# A nanobody against a bacterial tRNA-binding domain

The target was a bacterial tRNA-binding domain-containing protein, and the binder was a 125-residue nanobody.

Target sequence: MGTVSFEEFSRIEMRVGKVESVEDHPGADKLYILRVNIGDRTIQTVAGLKPYMNREALKGRLVTVVVNLEPAMLRGVRSEGMILAAQEGERVVLLVPDGEIGAGARIR

Starting nanobody: QVQLVESGGGLVQAGGSLRLSCAASGRIDSSYAIGWFRQAPGKEREFVAAIPWSSGSTYYADSVKGRFTISRDNAKNTVYLQMNSLKPEDTAVYYCAAGLIRFGVFNSDEVVQYWGQGTQVTVSS

Backbone model:
């Protein structure tokens, strides 16, 4: 397992995001389409979070987001960025700020 | 694009071992994880194990932890599932799967982008 330089790491841009909406993916049973405010804009991301949490637990929640990934398609829907989560076996939990902070806050 | 071919399924007695192989071809790189789902008759397809294509931690369903080991040989573009201490409840069709890690490492079968055709594993008591 290798290391990465800080220069490599620093190319990844991460922000605190606020989940503005959560919708079911029209072509899937277990996927959400989330719109996430990252301060200066809102991005759309697709995530397989539905088996783990309901949309009421997500709407309005602060999350951590990688915001500079190239877009990708999942089941015909465009996804931008990536909401960070920890996965252990069959458990999936989000990485979130420990306290109050605004959408768009930088993560280092 | 990505093609996945499983092999190594078969009939085995409870307590026995079996090794599945998944040969991957096409454009596959460090953005992917490869792994296994299984589906028993009358049940939903369930996650078994996954490994990132380049580096990172392996992932296992709770029901197989300590008994199954996933590994990869990038030179052969192949992922292996070593199944030990097999139980009748492990009987299923085992599917090799590939998906982009950015969508989660197989936390749902709907994040899978490529499927193999499946290989039957039958564990007799």
């Amino acid at each position: 397992m290798g290391t990465v330089s800080f220069e490599e790491f620093s190319r990844i841009e991460m922000r605190v995001g606020k989940v503005e909406s959560v919708e079911d993916h029209p072509g899937a049973d277990k996927l959400y389409i989330l719109r996430v405010n990252i301060g200066d804009r809102t991005i759309q991301t697709v995530a397989g979070l539905k088996p783990y949490m309901n949309r009421e637990a997500l709407k309005g929640r602060l999350v951590t987001v990688v915001v500079n990934l190239e877009p990708a398609m999942l089941r015909g829907v465009r996804s931008e960025g990536m909401i960070l989560a920890a996965q252990e076996g069959e458990r999936v939990v989000l990485l979130v700020p420990d306290g109050e902070i605004g959408a768009g806050a930088r993560i280092r | 694009q990505v093609q996945l071919v499983e092999s190594g399924g078969g009939l085995v007695q409870a307590g026995g071992s079996l090794r599945l192989s998944c040969a991957a071809s096409g454009r596959i790189d460090s953005s992917y994880a490869i792994g296994w789902f299984r589906q028993a008759p009358g049940k939903e397809r369930e996650f078994v194990a996954a490994i990132p294509w380049s580096s990172g931690s392996t992932y296992y369903a709770d029901s197989v932890k300590g008994r199954f080991t996933i590994s990869r040989d990038n030179a052969k573009n192949t992922v292996y599932l070593q199944m030990n201490s097999l139980k009748p409840e492990d009987t299923a069709v085992y599917y090799c799967a590939a998906g982009l890690i950015r969508f989660g490492v197989f936390n749902s079968d709907e994040v899978v982008q490529y499927w193999g055709q499946g290989t039957q594993v039958t564990v007799s008591s």

Numbering runs sequentially along each chain, without an antibody scheme, and residues belong to the nanobody unless marked as the target's. Every effect was derived by comparing predicted complexes, so structures and outcomes alike were computed rather than measured.

The site lay across strands and loops of the target, and the nanobody reached it mainly through CDR3. Arg102 and Phe103 rested on a hydrophobic patch that included target Leu69, Ala72 and Leu74. Residues 105 and 107 met target Gln87 and Tyr52, while Asp109 and Glu110 engaged the loop around target Lys30. Each variant was built on, and compared with, the best design so far, called the incumbent.

## The middle of CDR3 and the hydrophobic patch

Variant 1 combined F103Y, F106I and N107S. Phe103 had rested on target Ala72, Leu74 and Ser79, Phe106 had no lasting contact, and Asn107 lay against target Tyr52, hydrogen bonding to it through its own backbone. With these mutations present, the hold on the target was predicted to loosen greatly. No reliable pose emerged, so contacts could not explain the loss.

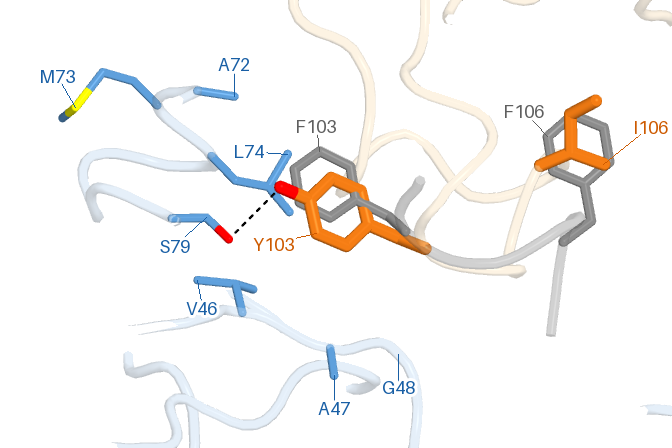
F103Y and F106I near target Val46, Ala72 and Leu74, with old side chains in gray, new ones in orange and target residues in blue. Only one of the repeated predictions is pictured each time, with dashes for its possible hydrogen bonds; only those that persist from model to model count as bonds in the text.

Variant 2 carried Y59H in CDR2 and G104N. Tyr59 had leaned on target Gln87, which Gly104 only grazed. Relative to the incumbent, the pair seemed to disfavor complex formation. Asn104 bonded to the backbone of target Ile83, but His59 found no partner, and residues 105 and 107 lost their backbone hydrogen bonds. The new bond may not have repaid those losses.

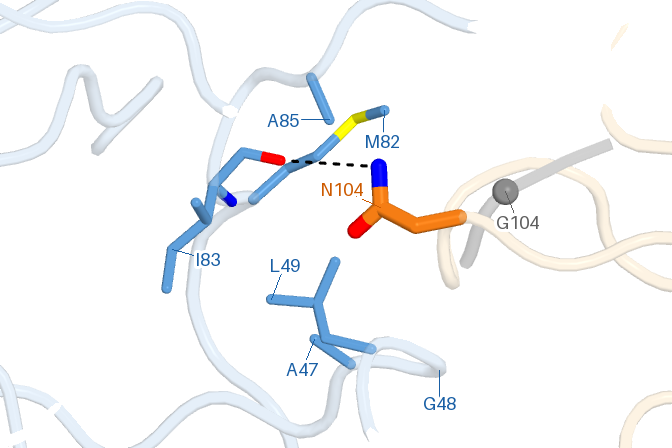
G104N beside target Ala47, Met82 and Ile83.

Variant 3 brought together F103Y, G104V and Q113E, altering the ring on target Leu74, the glycine near target Gln87 and a glutamine bonded to the backbone of target Met73. We would expect binding roughly on par with the incumbent's, which was retained. In a shifted pose, Tyr103 met target Leu31, Val46 and Leu74 and bonded to the backbones of target Gly48 and Arg75, while Val104 met target Ala47. Glu113 lost its contact and Val105 its bond to target Gln87, so gains and losses perhaps cancelled.

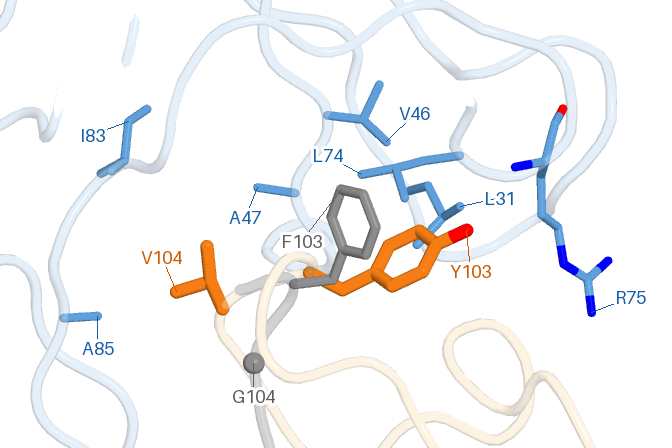
F103Y and G104V among target Leu31, Val46, Ala47 and Leu74.

Variant 4 introduced Y59S, V105T and S108R. Tyr59 and the Val105 backbone had engaged target Gln87, and Ser108 sat against target Lys30. With this trio in place, the modelled grip slackened sharply, and no placement was convincing. An arginine beside the target's lysine could be repulsive, although it was not tested alone.

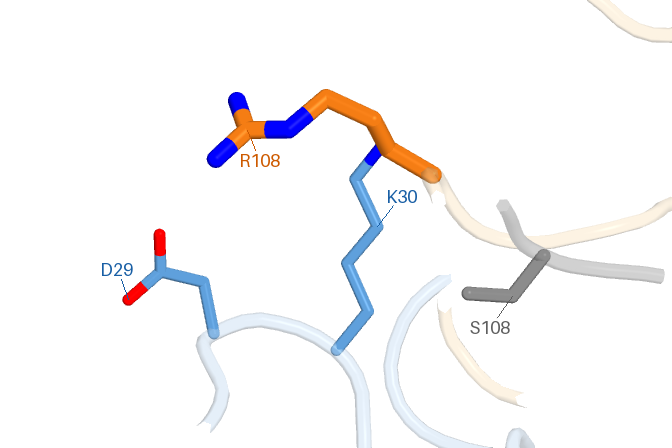
S108R near target Asp29 and Lys30, with the variant laid onto the earlier design's pose.

Variant 5 paired R102N with N107K. Arg102 had lain across target Leu69 and Ala72 and bonded to the backbones of target Glu70 and Gly81, while Asn107 met target Tyr52. The pair seemed to strongly disfavor the complex, whose geometry became uncertain. Arginine offers a long aliphatic stem and a tip rich in hydrogen bond donors, and asparagine probably lacked the reach to replace it.

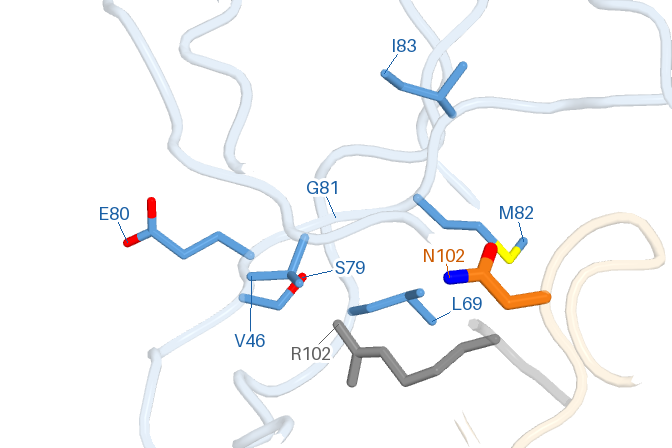
R102N near target Leu69, Ser79 and Gly81, with the variant superimposed on the earlier design's pose.

Variant 6 took F103Y and N107S, at the positions touching target Leu74 and Tyr52. We would expect stronger binding, and this became the incumbent. The pose shifted, setting Tyr103 against target Leu31, Val46 and Leu74, with a backbone-to-backbone bond to target Gly48. Ser107 hydrogen bonded to both target Tyr52 and Gln87, and Val105 settled on target Gly48 and Tyr52. A small hydroxyl side chain plausibly suited that polar junction, but the credit belonged to the pair. Variant 1 had differed only by F106I, which was evidently costly in that setting.

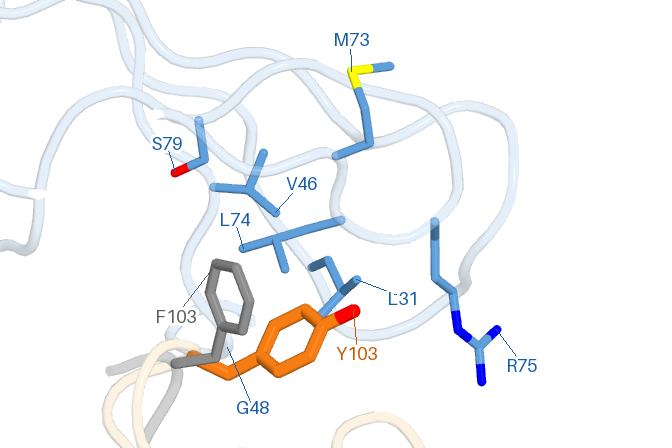
F103Y among target Leu31, Val46, Gly48 and Leu74.

## Position 102 and the flanks of the site

Variant 7 combined Y59H, R102K and D109Y. Tyr59 still touched target Gln87, and Asp109 formed a salt bridge with target Lys30. Arg102 now covered target Leu69, Ala72 and Leu74 and bonded to the backbones of target Glu70 and Ser79. Given these mutations, the predicted hold loosened greatly, with no dependable pose. Lysine kept the charge without arginine's branched tip, and tyrosine could not form the salt bridge, so either may have mattered.

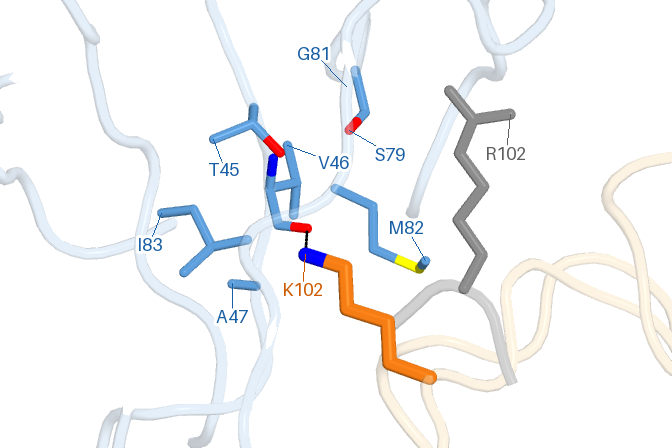
R102K with target Val46, Ser79, Gly81 and Met82.

Variant 8 carried I101N, R102P and F106I. Ile101 had only brushed target Met82, Arg102 spanned the hydrophobic patch, and Phe106 lay on target Gln87 and bonded to it through its backbone. Against the incumbent, the set seemed highly unfavorable to association, and the docking was unresolved. Proline removes arginine's donors and constrains the backbone, making it a reasonable suspect.

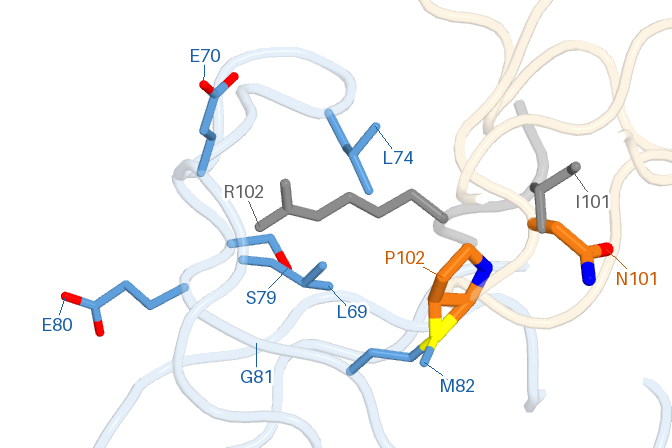
R102P and I101N near target Leu69, Glu70, Ser79 and Met82.

Variant 9 introduced Y59L, R102K and G104P, replacing the tyrosine on target Gln87, the arginine on the patch and a glycine that skimmed target Met82. We would expect much weaker binding. No trustworthy pose remained, so any cost of lysine could not be separated from that of the leucine or of a proline stiffening the loop.

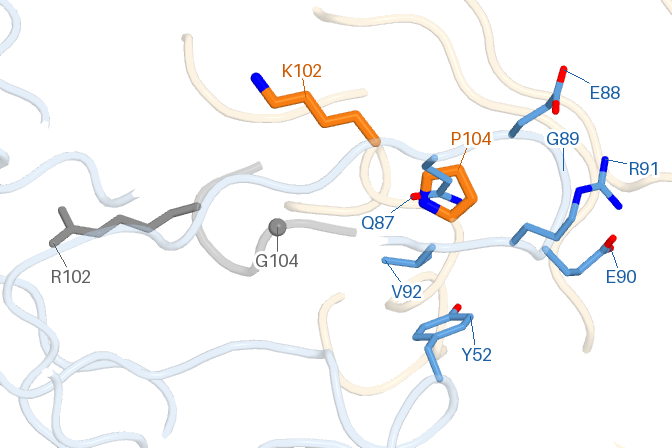
R102K and G104P with target Tyr52, Gln87 and Glu90, the variant laid onto the earlier design's pose.

Variant 10 made Y59N, Y103L and S107N. Tyr59 had touched target Gln87, Tyr103 lay among target Leu31, Val46 and Leu74, and Ser107 bridged target Tyr52 and Gln87. With all three present, the computed hold was far looser and the pose indefinite. Leucine may have covered too little of the patch, though asparagine also undid the other half of variant 6.

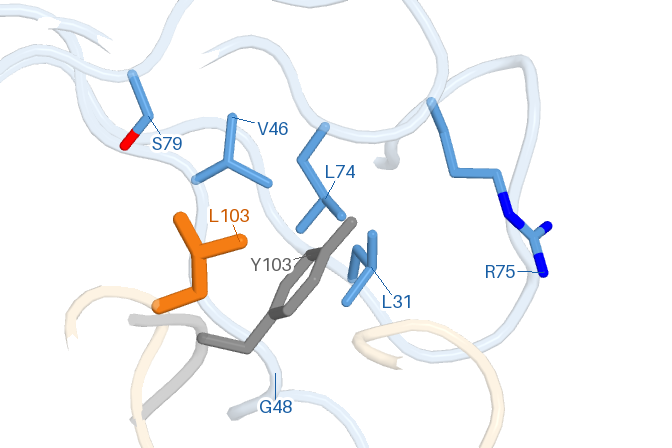
Y103L facing target Leu31, Val46 and Leu74.

Variant 11 combined S54G, R102H and E110G. Ser54 had no regular partner, and Arg102 lay on the patch. Glu110 nestled against target Ala28, Asp29, Lys30 and Arg75, bonding to the backbones of target Asp29 and Lys30. The combination seemed to disfavor the complex heavily, leaving no credible pose. Two well-connected side chains had gone at once, which probably accounted for it.

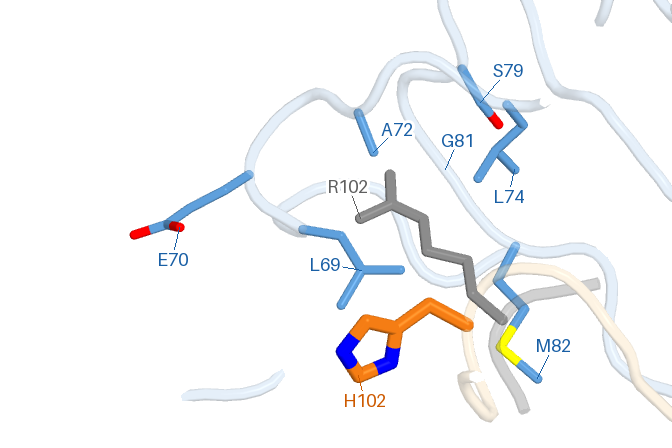
R102H near target Leu69, Glu70 and Leu74, with the variant overlaid on the earlier design's pose.

## The strands beneath CDR3

Variant 12 paired G104M with V105L. Gly104 had scarcely reached target Met82, whereas Val105 fitted against target Gly48, Tyr52 and Val92. We would expect binding far below the incumbent's. The pose moved, Met104 found no stable contact, Leu105 merely grazed target Gln87, and Tyr103 left target Leu31. The longer side chains were probably too bulky for this stretch.

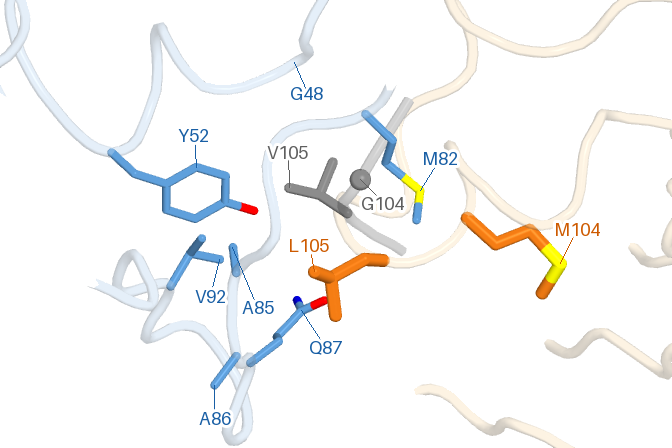
V105L and G104M near target Gly48, Tyr52, Met82 and Val92.

Variant 13 carried I101M, F106I and Q113E. Ile101 lightly touched target Met82, Phe106 engaged target Gln87, and Gln113 no longer had a partner. Provided these mutations were present, the hold was predicted to tighten, and the variant became the incumbent. Ile106 kept the backbone bond to target Gln87 without the ring's packing, Met101 remained peripheral, and Glu113 stayed free. These contacts did not explain the gain. They did show that Ile106, costly in variant 1, could be accommodated alongside different neighbors.

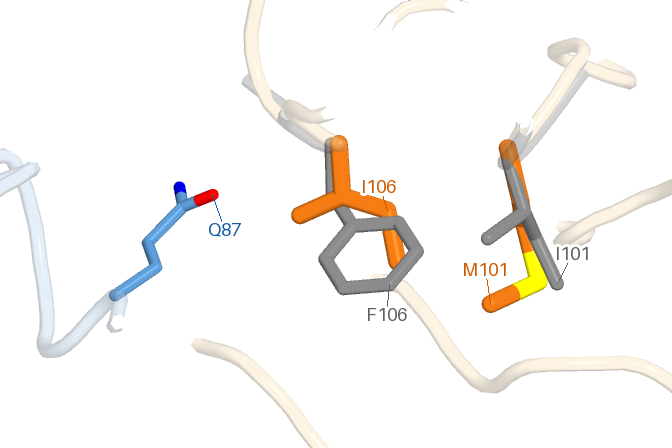
F106I and I101M, shown with target Gln87.

Variant 14 introduced Y103A, V105Y and E110Q. Tyr103 had covered the patch, Val105 sat against target Tyr52, and Glu110 gripped the backbone around target Lys30. Relative to the incumbent, these seemed to work strongly against complex formation, and no pose could be trusted. A lost ring, added bulk and a neutralized carboxylate were all plausible causes.

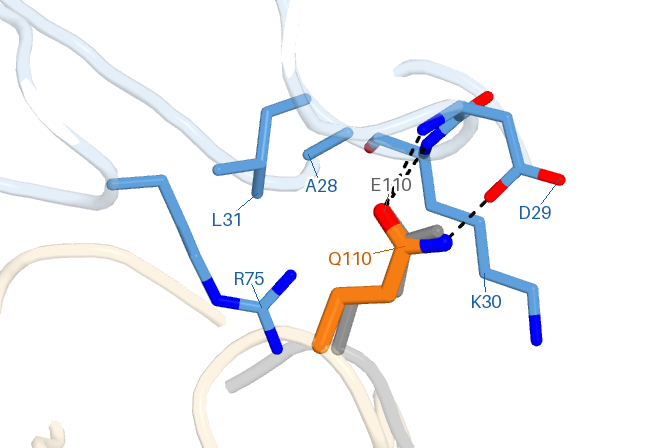
E110Q beside target Ala28, Asp29, Lys30 and Arg75.

Variant 15 replaced glycines through G56K, G99I and G104V. Gly56 and Gly99 had no consistent contacts, and Gly104 just reached target Ala85. We would expect stronger binding, and this variant took over as incumbent. Val104 nestled against target Ala47 and Met82, and Tyr103 gained a bond to the backbone of target Arg75, although Tyr59 eased off target Gln87. Lys56 only brushed target Met1, and Ile99 touched nothing steadily. Compact valine may have filled a small hydrophobic space, but it was never isolated, and variant 3 had included it with no net gain.

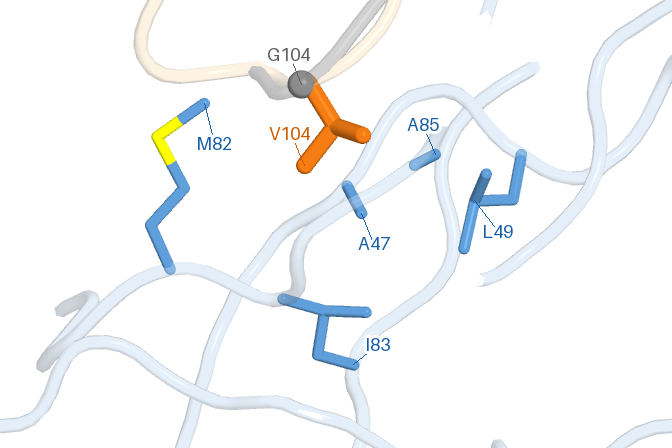
G104V among target Ala47, Met82, Ile83 and Ala85.

Variant 16 combined R102Y, Y103L and S108D. Arg102 and Tyr103 had shared target Leu74 and made several bonds to the target's backbone, while Ser108 skimmed target Lys30 and Tyr52. With this set present, the predicted hold weakened drastically and the placement became unreliable. Hydrophobic bulk alone may have been a poor substitute for side chains that both packed and hydrogen bonded.

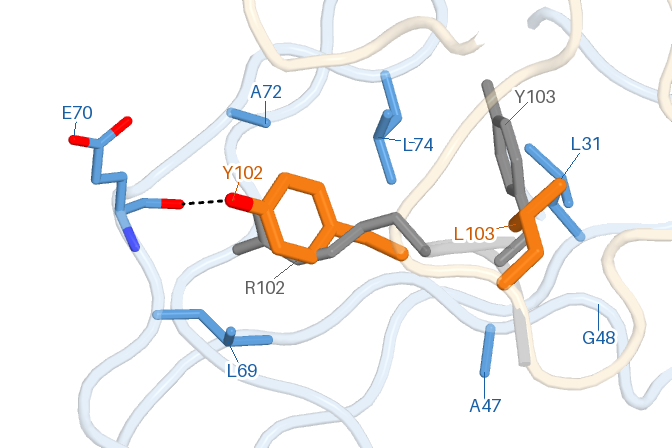
R102Y and Y103L near target Leu31, Leu69 and Leu74.

## The polar end of CDR3 and the target's Lys30 loop

Variant 17 paired S107R with E110D. Ser107 had linked target Tyr52 and Gln87, and Glu110 was bonded to the backbones of target Asp29 and Lys30. Compared with the incumbent, the pair seemed to disfavor association greatly. Asp110 kept those bonds, while Arg107 reached away to form a salt bridge with target Glu90. Both serine bonds vanished, as did the one from Ile106 to target Gln87, suggesting that the new ion pair was a poor exchange.

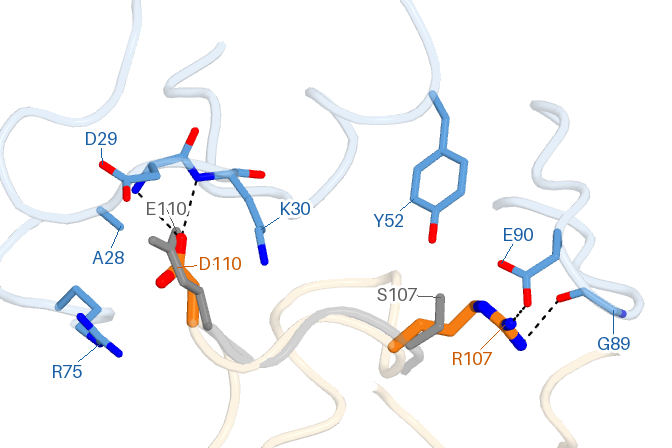
E110D and S107R with target Asp29, Lys30, Tyr52 and Glu90.

Variant 18 made I106F, S107T and E110D, at the residues bonded to target Gln87, Tyr52 and the Lys30 loop. We would expect weaker binding than the incumbent's. The hydrogen bonds survived at all three positions, so the contacts offered little explanation. Asp110 traded packing on target Asp29 and Arg75 for target Leu31, and its shorter reach may have contributed here and in variant 17.

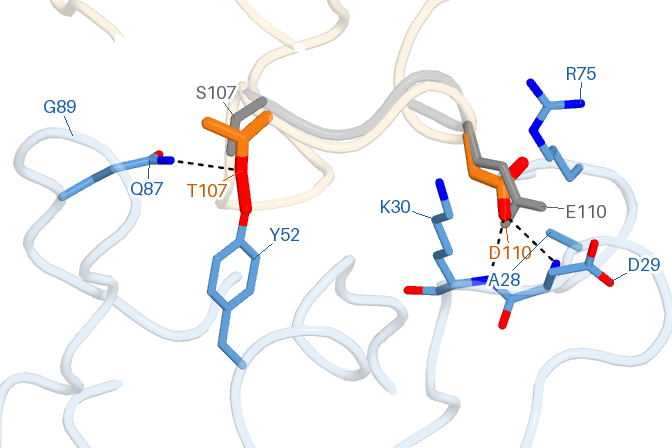
E110D and S107T with target Asp29, Lys30, Tyr52 and Gln87.

Variant 19 carried Y59N, D109N and E110F. Tyr59 by now hardly touched target Gln87, whereas Asp109 paired with target Lys30 and Glu110 held the adjoining backbone. With these mutations present, the modelled hold loosened greatly, and no clear pose remained. Removing both carboxylates probably left that loop without suitable partners.

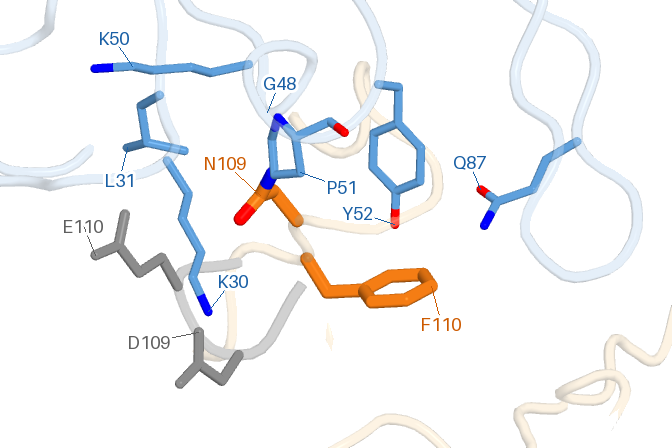
E110F and D109N near target Lys30, Leu31 and Tyr52, with the variant laid onto the earlier design's pose.

## The whole interface

The best design was variant 15, carrying G56K, G99I, I101M, F103Y, G104V, F106I, N107S and Q113E. It was predicted to bind far better than the starting nanobody, with a confidently modelled interface.

Final nanobody: QVQLVESGGGLVQAGGSLRLSCAASGRIDSSYAIGWFRQAPGKEREFVAAIPWSSKSTYYADSVKGRFTISRDNAKNTVYLQMNSLKPEDTAVYYCAAILMRYVVISSDEVVEYWGQGTQVTVSS

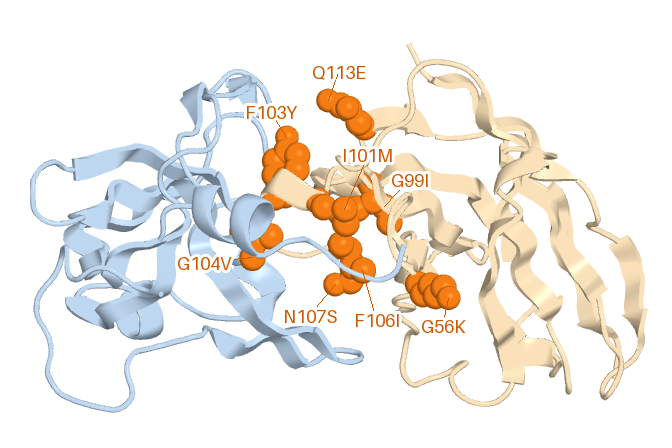
The final complex, with the target in pale blue, the nanobody in pale orange and side chains that differ from the start as orange spheres.

Because mutations always came in groups, the preferences at individual positions remained inferences. At the hydrophobic patch, the predictions favored side chains that could both pack and hydrogen bond: Arg102 over target Leu69 and Leu74, and Tyr103 among target Leu31, Val46 and Leu74. Beside them, they favored compact hydrophobic residues, with Val104 on target Ala47 and Met82, and Val105 on target Gly48, Tyr52 and Val92.

At the polar end, they favored a backbone bond from residue 106 to target Gln87 and a small hydroxyl, Ser107, between target Tyr52 and Gln87. The target's Lys30 loop was best served by acids, with Asp109 and framework Glu44 pairing with the lysine and Glu110 holding the backbone, despite the like charge of target Asp29 nearby.

The predictions argued against replacing Arg102, even with lysine, and against removing the ring at 103. They also disfavored designs with longer side chains at 104 and 105, a long basic residue at 107, or a shortened or neutralized acid at 110.